Scientist: The target is a 2Fe-2S ferredoxin-type domain-containing protein from Bacillales: MGLVQNQNKLEIQPIKGKLLLDAALQQGQDLKFKCRKGTCGVCTVKIEEGASHLHPPNDKEKKKLKMALNQGYRLACQSMIQ

The starting nanobody, numbered sequentially, is: QVQLQESGGGLVQAGDSLRLSCAASGRTSSIGGMGWFRQAPGKEREFVAASRYFPLYADSVKGRFTISRNNAKNTVYLQMNSLKPEDTAVYYCVAERKDSEELIHDADDVDYWGQGTQVTVSS

Folding the sequences together gives this model.
């Protein structure tokens, strides 16, 4: 999967059942985060490739990101890999 | 309380560029996201761009406008390229409080409004 955060490209292998943030950190990617609760927005990433590996946005992502979901953004701390 | 002061508006020809600036003053440590709305004559205020953790653009300006911030100066910029007559509007600097749970998407998300600066694009 290809992600972008703050113009930094991140590459991860999807791990079924893990949160996107946890998979990224386990694979040594420098993904910035803070609250892990879906409230602060610091973990926002743009999905450039592999969006089909993620479950649909949850309620916290819908509330926080709204129209940004339509531009390919997700909360890494809330996005579950399927 | 926060005050927002826009600058850089004016009259230009279609195809020209303009750069808007907005400086925040007052309790600037309470500012979260900053951005821009615009209002054309006879129309509702519409979202243009915002930046808090990432830049977000209205579809009508994506690829032509670029938002940027200098957080140390509490200043937000809007670089407007390839201007069209349809971009003619009063441009408002906007900001939200840092404790806001909402990212700026519509007028209801805005905590602070600037006075506006006129941008006129002639054909």
């Amino acid at each position: 999967m290809g992600l972008v955060q703050n113009q930094n490209k991140l590459e991860i292998q999807p791990i079924k059942g893990k949160l996107l943030l946890d998979a990224a950190l386990q694979q040594g990617q420098d993904l910035k985060f803070k609250c892990r609760k879906g409230t602060c927005g610091v973990c926002t990433v743009k999905i450039e490739e592999g969006a089909s590996h993620l479950h649909p946005p949850n309620d916290k992502e819908k509330k926080k990101l709204k129209m940004a979901l339509n531009q390919g953004y997700r909360l890494a701390c809330q996005s579950m890999i399927q | 309380q926060v005050q927002l002061q826009e600058s850089g508006g004016g009259l230009v020809q279609a195809g020209d560029s303009l750069r808007l600036s907005c400086a925040a003053s007052g309790r600037t440590s309470s500012i979260g996201g900053m951005g821009w709305f615009r209002q054309a004559p006879g129309k509702e205020r519409e979202f243009v761009a915002a930046s808090r953790y990432f830049p977000l653009y209205a579809d009508s300006v994506k690829g032509r406008f670029t938002i940027s911030r200098n957080n140390a100066k509490n200043t937000v910029y809007l670089q407007m390229n390839s201007l069209k007559p349809e971009d003619t509007a009063v441009y408002y600097c906007v900001a939200e409080r840092k404790d806001s749970e909402e990212l700026i998407h519509d007028a209801d998300d805005v905590d602070y409004w600037g006075q506006g600066t006129q941008v006129t694009v002639s054909s």

Every structure and outcome here is computed, and none is measured.

If we make L103F in the nanobody's CDR3, do we lose predicted affinity?

Colleague: No, we gain it. The starting design has no reliable placement, whereas F103 settles against target G41, K64 and L65. A flat ring may cover the exposed backbone at glycine better than leucine does. This becomes the parent sequence.

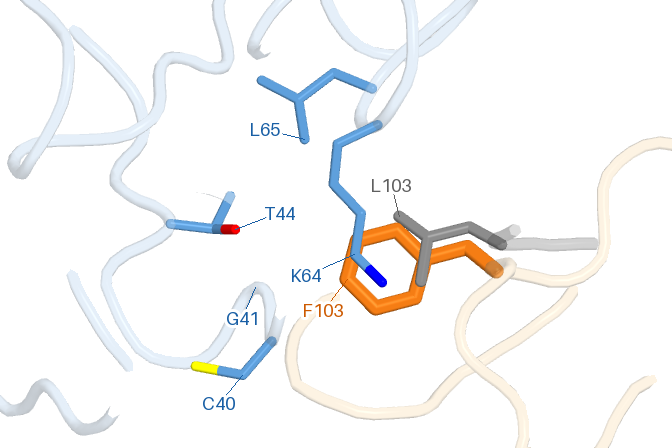
L103F beside target G41, K64 and L65, with the old side chain gray, the new one orange and target residues blue. Each close-up shows one of several predicted models, with close polar atoms joined by dashes; the text follows the consensus of the predictions, so the two can differ.

Scientist: Is Y57H, in CDR2, predicted to be enhancing, neutral or detrimental?

Colleague: Enhancing, so it carries forward. Either residue hydrogen-bonds to target Q71 through its own backbone. Binder D59 gains a hydrogen bond to Q71 too, so the benefit may be indirect.

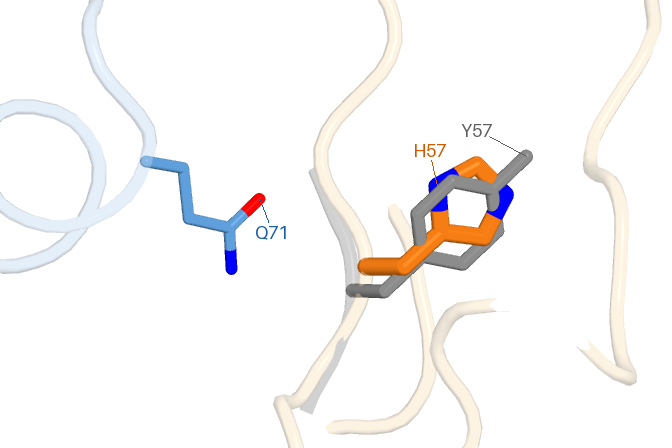
Y57H with target Q71.

Scientist: Would F54P, also in CDR2, be worth keeping?

Colleague: No, predicted binding declines sharply. F54 nestles among target T44, L65, A68 and Y73, and with proline the binder has no dependable position. Proline probably cannot fill that largely hydrophobic patch.

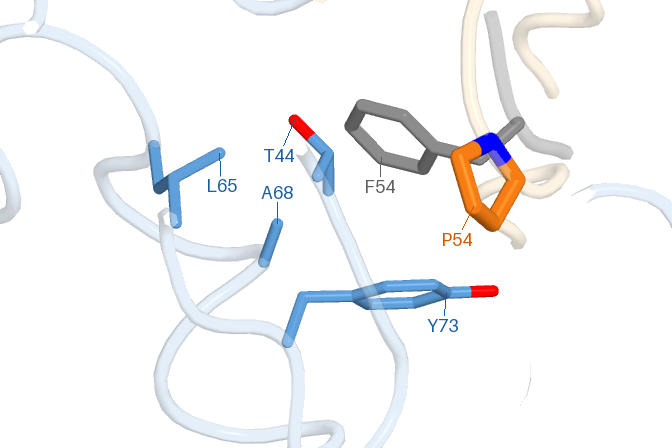
F54P laid onto the earlier pose, with target T44, L65, A68 and Y73.

Scientist: How would you characterise D59G in CDR2?

Colleague: Neutral: modelled binding is about the same, so D59 stays. Glycine gives up the hydrogen bond to target Q71, and binder F103 loses touch with target L65. That bond seems dispensable, which weakens it as an explanation for Y57H.

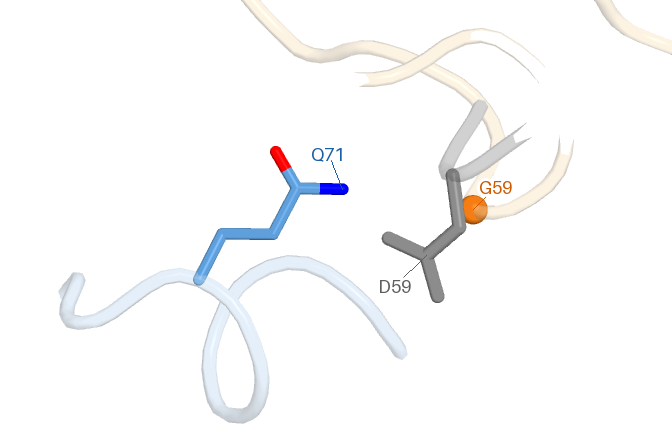
D59G with target Q71.

Scientist: Does H105Y, in CDR3, cost us affinity?

Colleague: No, predicted affinity rises, and we keep it. Histidine hydrogen-bonds to the backbone of target L65 and rests against K66 and M67; tyrosine retains only M67. Binder L56 gains contact with target Q71 and Y73, while binder F103 loses target G41 and L65. These mixed changes don't readily explain the gain.

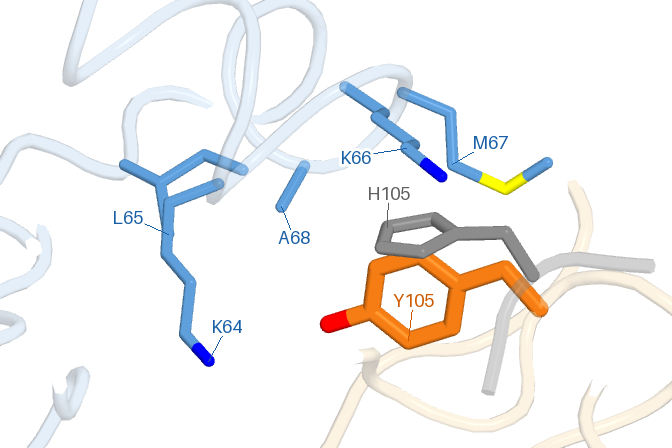
H105Y with target residues K64 through A68.

Scientist: How would you classify A58V in CDR2?

Colleague: Neutral in the predictions, so the parent sequence stands. Alanine only grazes target Q71, and valine makes no consistent contact, suggesting a peripheral position. A new salt bridge between binder D106 and target K66 brings no clear benefit.

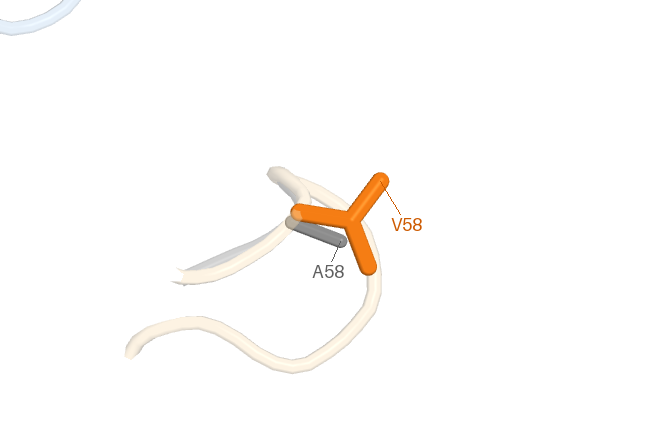
A58V, with no target residue close enough to draw.

Scientist: Would L56W+A58S, both in CDR2, be worth adopting?

Colleague: Yes, predicted binding improves, and both join the parent sequence. L56 touches target M67, A68, Q71 and Y73, whereas W56 leans only on M67, which S58 also brushes. Binder F103 regains target G41, and binder Y105 now hydrogen-bonds to the backbone of target K64 and L65.

Binder D59 loses its bond to target Q71, but binder K62 is no longer close to target K46, possibly easing repulsion between positive charges. The interface may be better seated overall, though neither substitution can be credited alone.

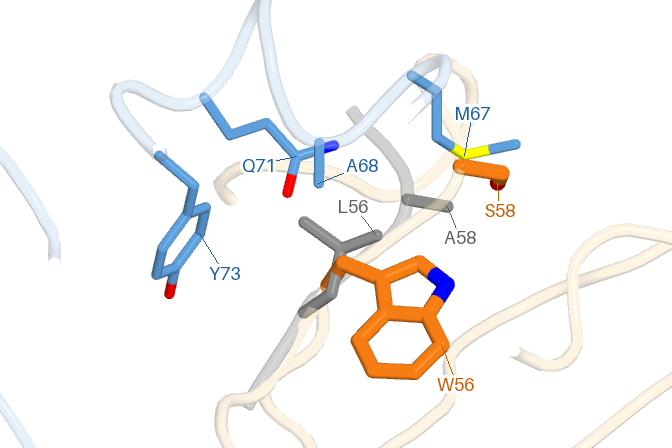
L56W+A58S with target M67, A68, Q71 and Y73.

Scientist: What is the effect of Y53I in CDR2?

Colleague: Very unfavourable: predicted binding suffers heavily. Y53 lies against target G41 and V42, and isoleucine leaves the complex uncertain. It is hydrophobic, but its short, branched shape presumably cannot replace a flat ring.

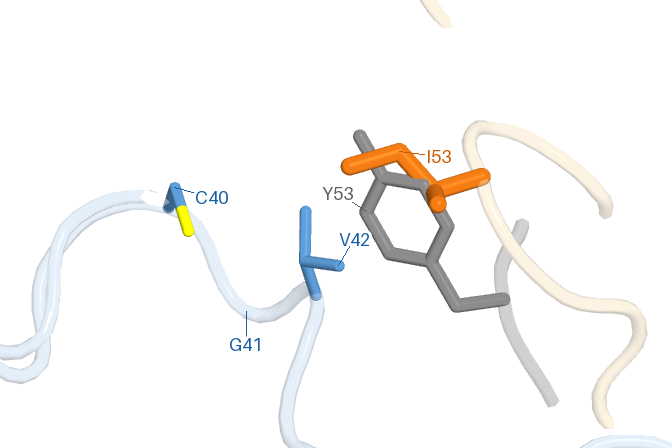
Y53I with target C40, G41 and V42.

Scientist: If we make F103V+Y105F, do we lose affinity?

Colleague: Yes, predicted affinity falls steeply, and no clear binding arrangement remains. Valine shrinks the side chain that covers target G41 and K64. Phenylalanine lacks the hydroxyl that tyrosine can offer to the backbone of target K64 and L65. Either loss could be responsible.

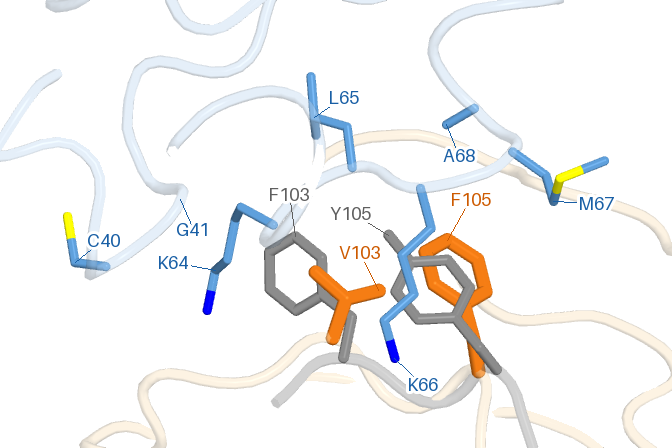
F103V+Y105F with target C40, G41 and K64 through A68.

Scientist: Where does F54N+Y105G fall: enhancing, neutral or detrimental?

Colleague: Strongly detrimental, as modelled, with no trustworthy placement. Asparagine puts a small polar group where F54 meets target L65 and Y73, and glycine removes the side chain lying along target L65, K66 and M67. This round cannot separate their effects.

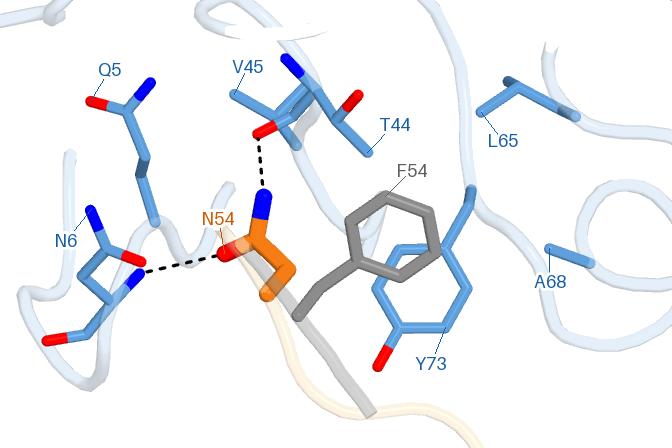
The F54N part of the pair, with target residues including T44, L65, A68 and Y73.

Scientist: Is Y105W worth keeping?

Colleague: No, predicted binding declines greatly. Tryptophan still touches target K66 and M67, but loses L65 and the hydrogen bonds to the K64 and L65 backbone. Binder F47 and W56 also lose target M67, and binder E102 loses its salt bridge to target K66. The bulkier ring probably unsettles its neighbours.

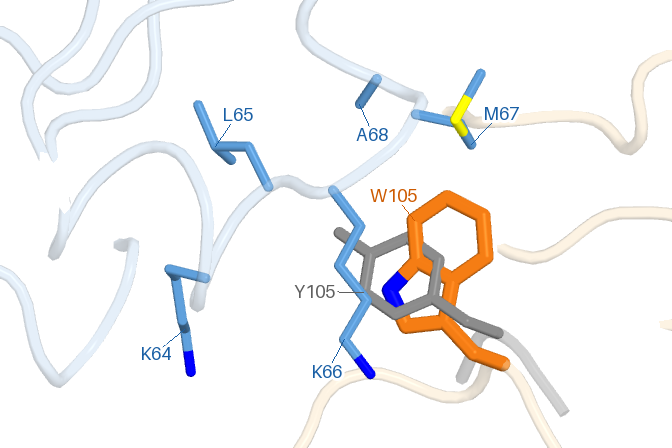
Y105W with target residues K64 through A68.

Scientist: How would you characterise the reversion F103L?

Colleague: Unfavourable: modelled binding suffers. Leucine keeps the contact with target K64 but loses G41. This agrees with the first round and suggests that the ring's value lies in spanning both.

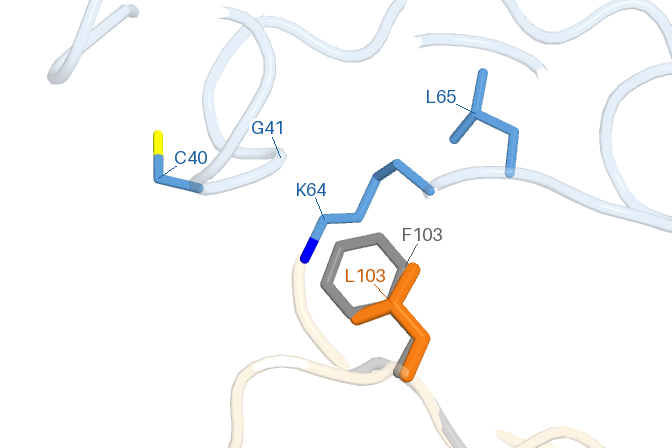
F103L with target C40, G41, K64 and L65.

Scientist: Do we give up affinity with F54I?

Colleague: Yes, predicted affinity plunges, and the binder's position becomes uncertain. Hydrophobicity alone seems insufficient to replace phenylalanine against target T44, L65, A68 and Y73; reach and ring shape probably matter too.

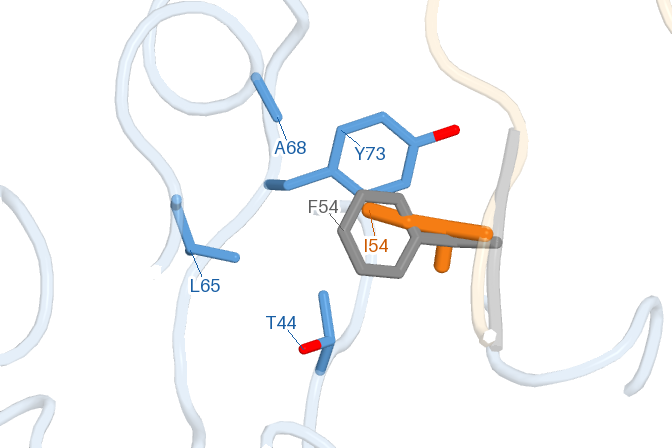
F54I laid onto the earlier pose, with target T44, L65, A68 and Y73.

Scientist: How does Y53K classify?

Colleague: Severely detrimental in the predictions. The ring against target G41 and V42 is gone, and no convincing complex forms. Lysine has length but, like isoleucine, lacks a broad face, and its charge may be unwelcome near target K64.

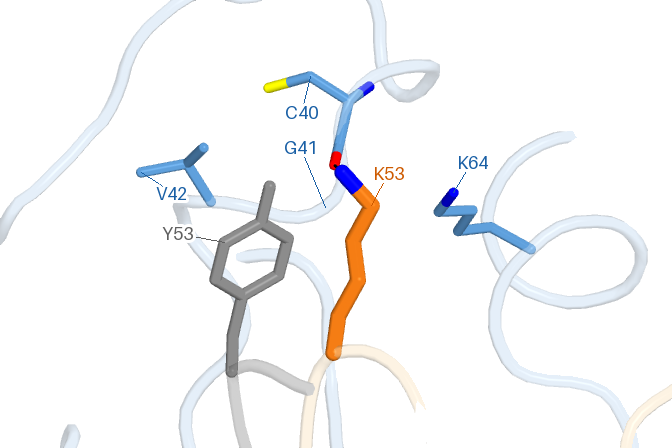
Y53K with target C40, G41, V42 and K64.

Scientist: Would F54R merit keeping?

Colleague: No, computed binding declines drastically, leaving no settled pose. Arginine is large, but would bring a charge into the patch around target L65, A68 and Y73, where shedding its water is likely costly.

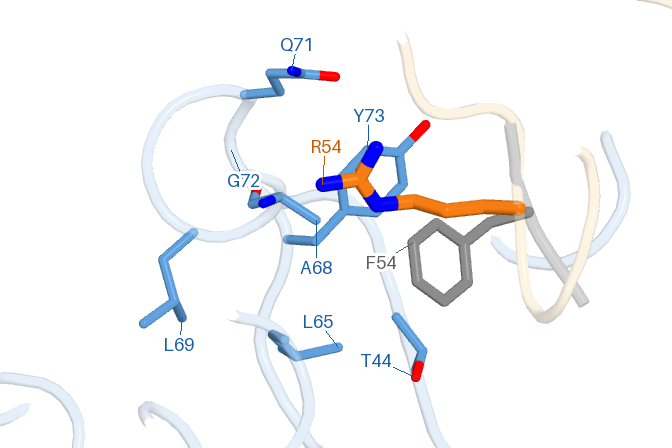
F54R laid onto the earlier pose, with target residues including T44, L65, A68 and Y73.

Scientist: What does F54H do to binding?

Colleague: It is highly unfavourable: predicted binding suffers, and the placement is again unreliable. Histidine is aromatic, but smaller and more polar than phenylalanine. The patch around target L65 and Y73 appears to need a ring that is also hydrophobic.

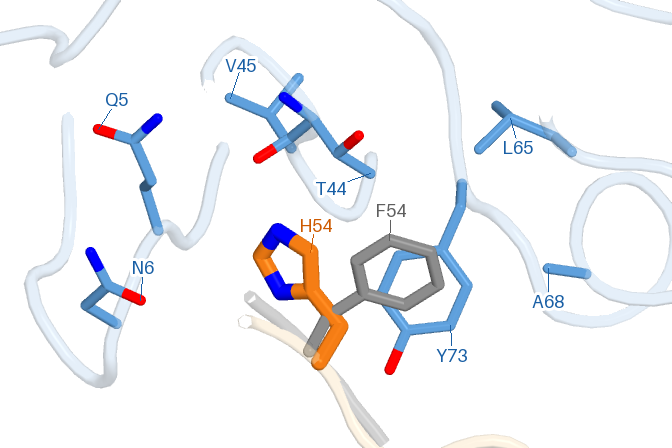
F54H laid onto the earlier pose, with target residues including T44, L65, A68 and Y73.

Scientist: Is affinity lost with P55L+F103D?

Colleague: Yes, predicted affinity collapses, along with any well-defined pose. P55, in CDR2, hydrogen-bonds through its backbone to target Y73, and leucine may loosen that loop. Aspartate replaces the ring against target G41 and K64 with a small charged group. It might seem a partner for that lysine, but this pair shows no benefit, and the blame cannot be divided.

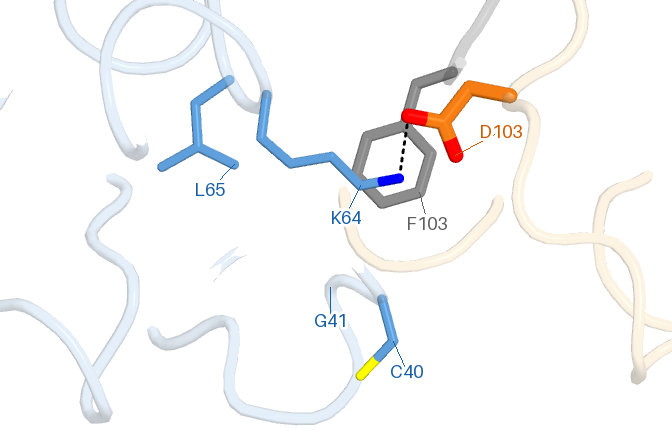
The F103D part of the pair, with target C40, G41, K64 and L65.

Scientist: Is P55R enhancing, neutral or detrimental?

Colleague: Markedly detrimental, as predicted, with no secure placement. Arginine could in principle make the same backbone bond to target Y73, so proline's contribution may be rigidity, holding that bond and the neighbouring binder F54 in position.

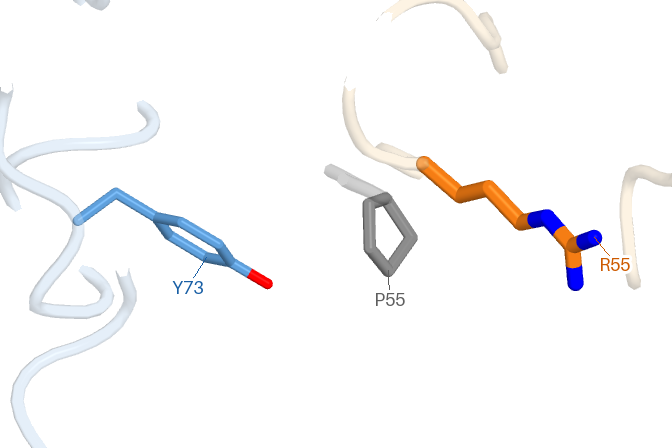
P55R with target Y73.

Scientist: Which design comes out best overall?

Colleague: The one carrying L56W+Y57H+A58S+L103F+H105Y. It is predicted to bind far better than the start, with a confidently modelled interface. Its sequence is: QVQLQESGGGLVQAGDSLRLSCAASGRTSSIGGMGWFRQAPGKEREFVAASRYFPWHSDSVKGRFTISRNNAKNTVYLQMNSLKPEDTAVYYCVAERKDSEEFIYDADDVDYWGQGTQVTVSS

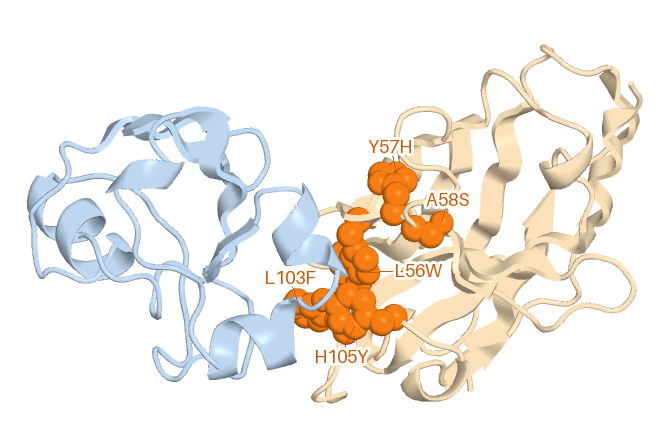
The final complex, with the target pale blue, the binder pale orange and side chains that differ from the start as orange spheres.

Scientist: So what does this target want from a binder?

Colleague: The predictions favour aromatic side chains of particular sizes in CDR2 and CDR3. Binder Y53 covers target G41 and V42, F54 fills the patch at target T44, L65, A68 and Y73, and F103 spans target G41 and K64. Binder position 105 favours tyrosine, which lies along target L65 through M67 and bonds to the backbone of K64 and L65. Position 55 favours proline.

Around this core, binder W56 and framework F47 meet target M67. The backbones of binder P55, H57 and E101 bond to target Y73, Q71 and K64 respectively. Binder E102 pairs with target K66, and framework K62 rests against target Q71. Binder positions 58 and 59 appear more tolerant.

The predictions argue against giving up the rings at binder positions 53 and 103, putting aliphatic, polar or charged residues at 54, replacing P55, or enlarging Y105 to tryptophan.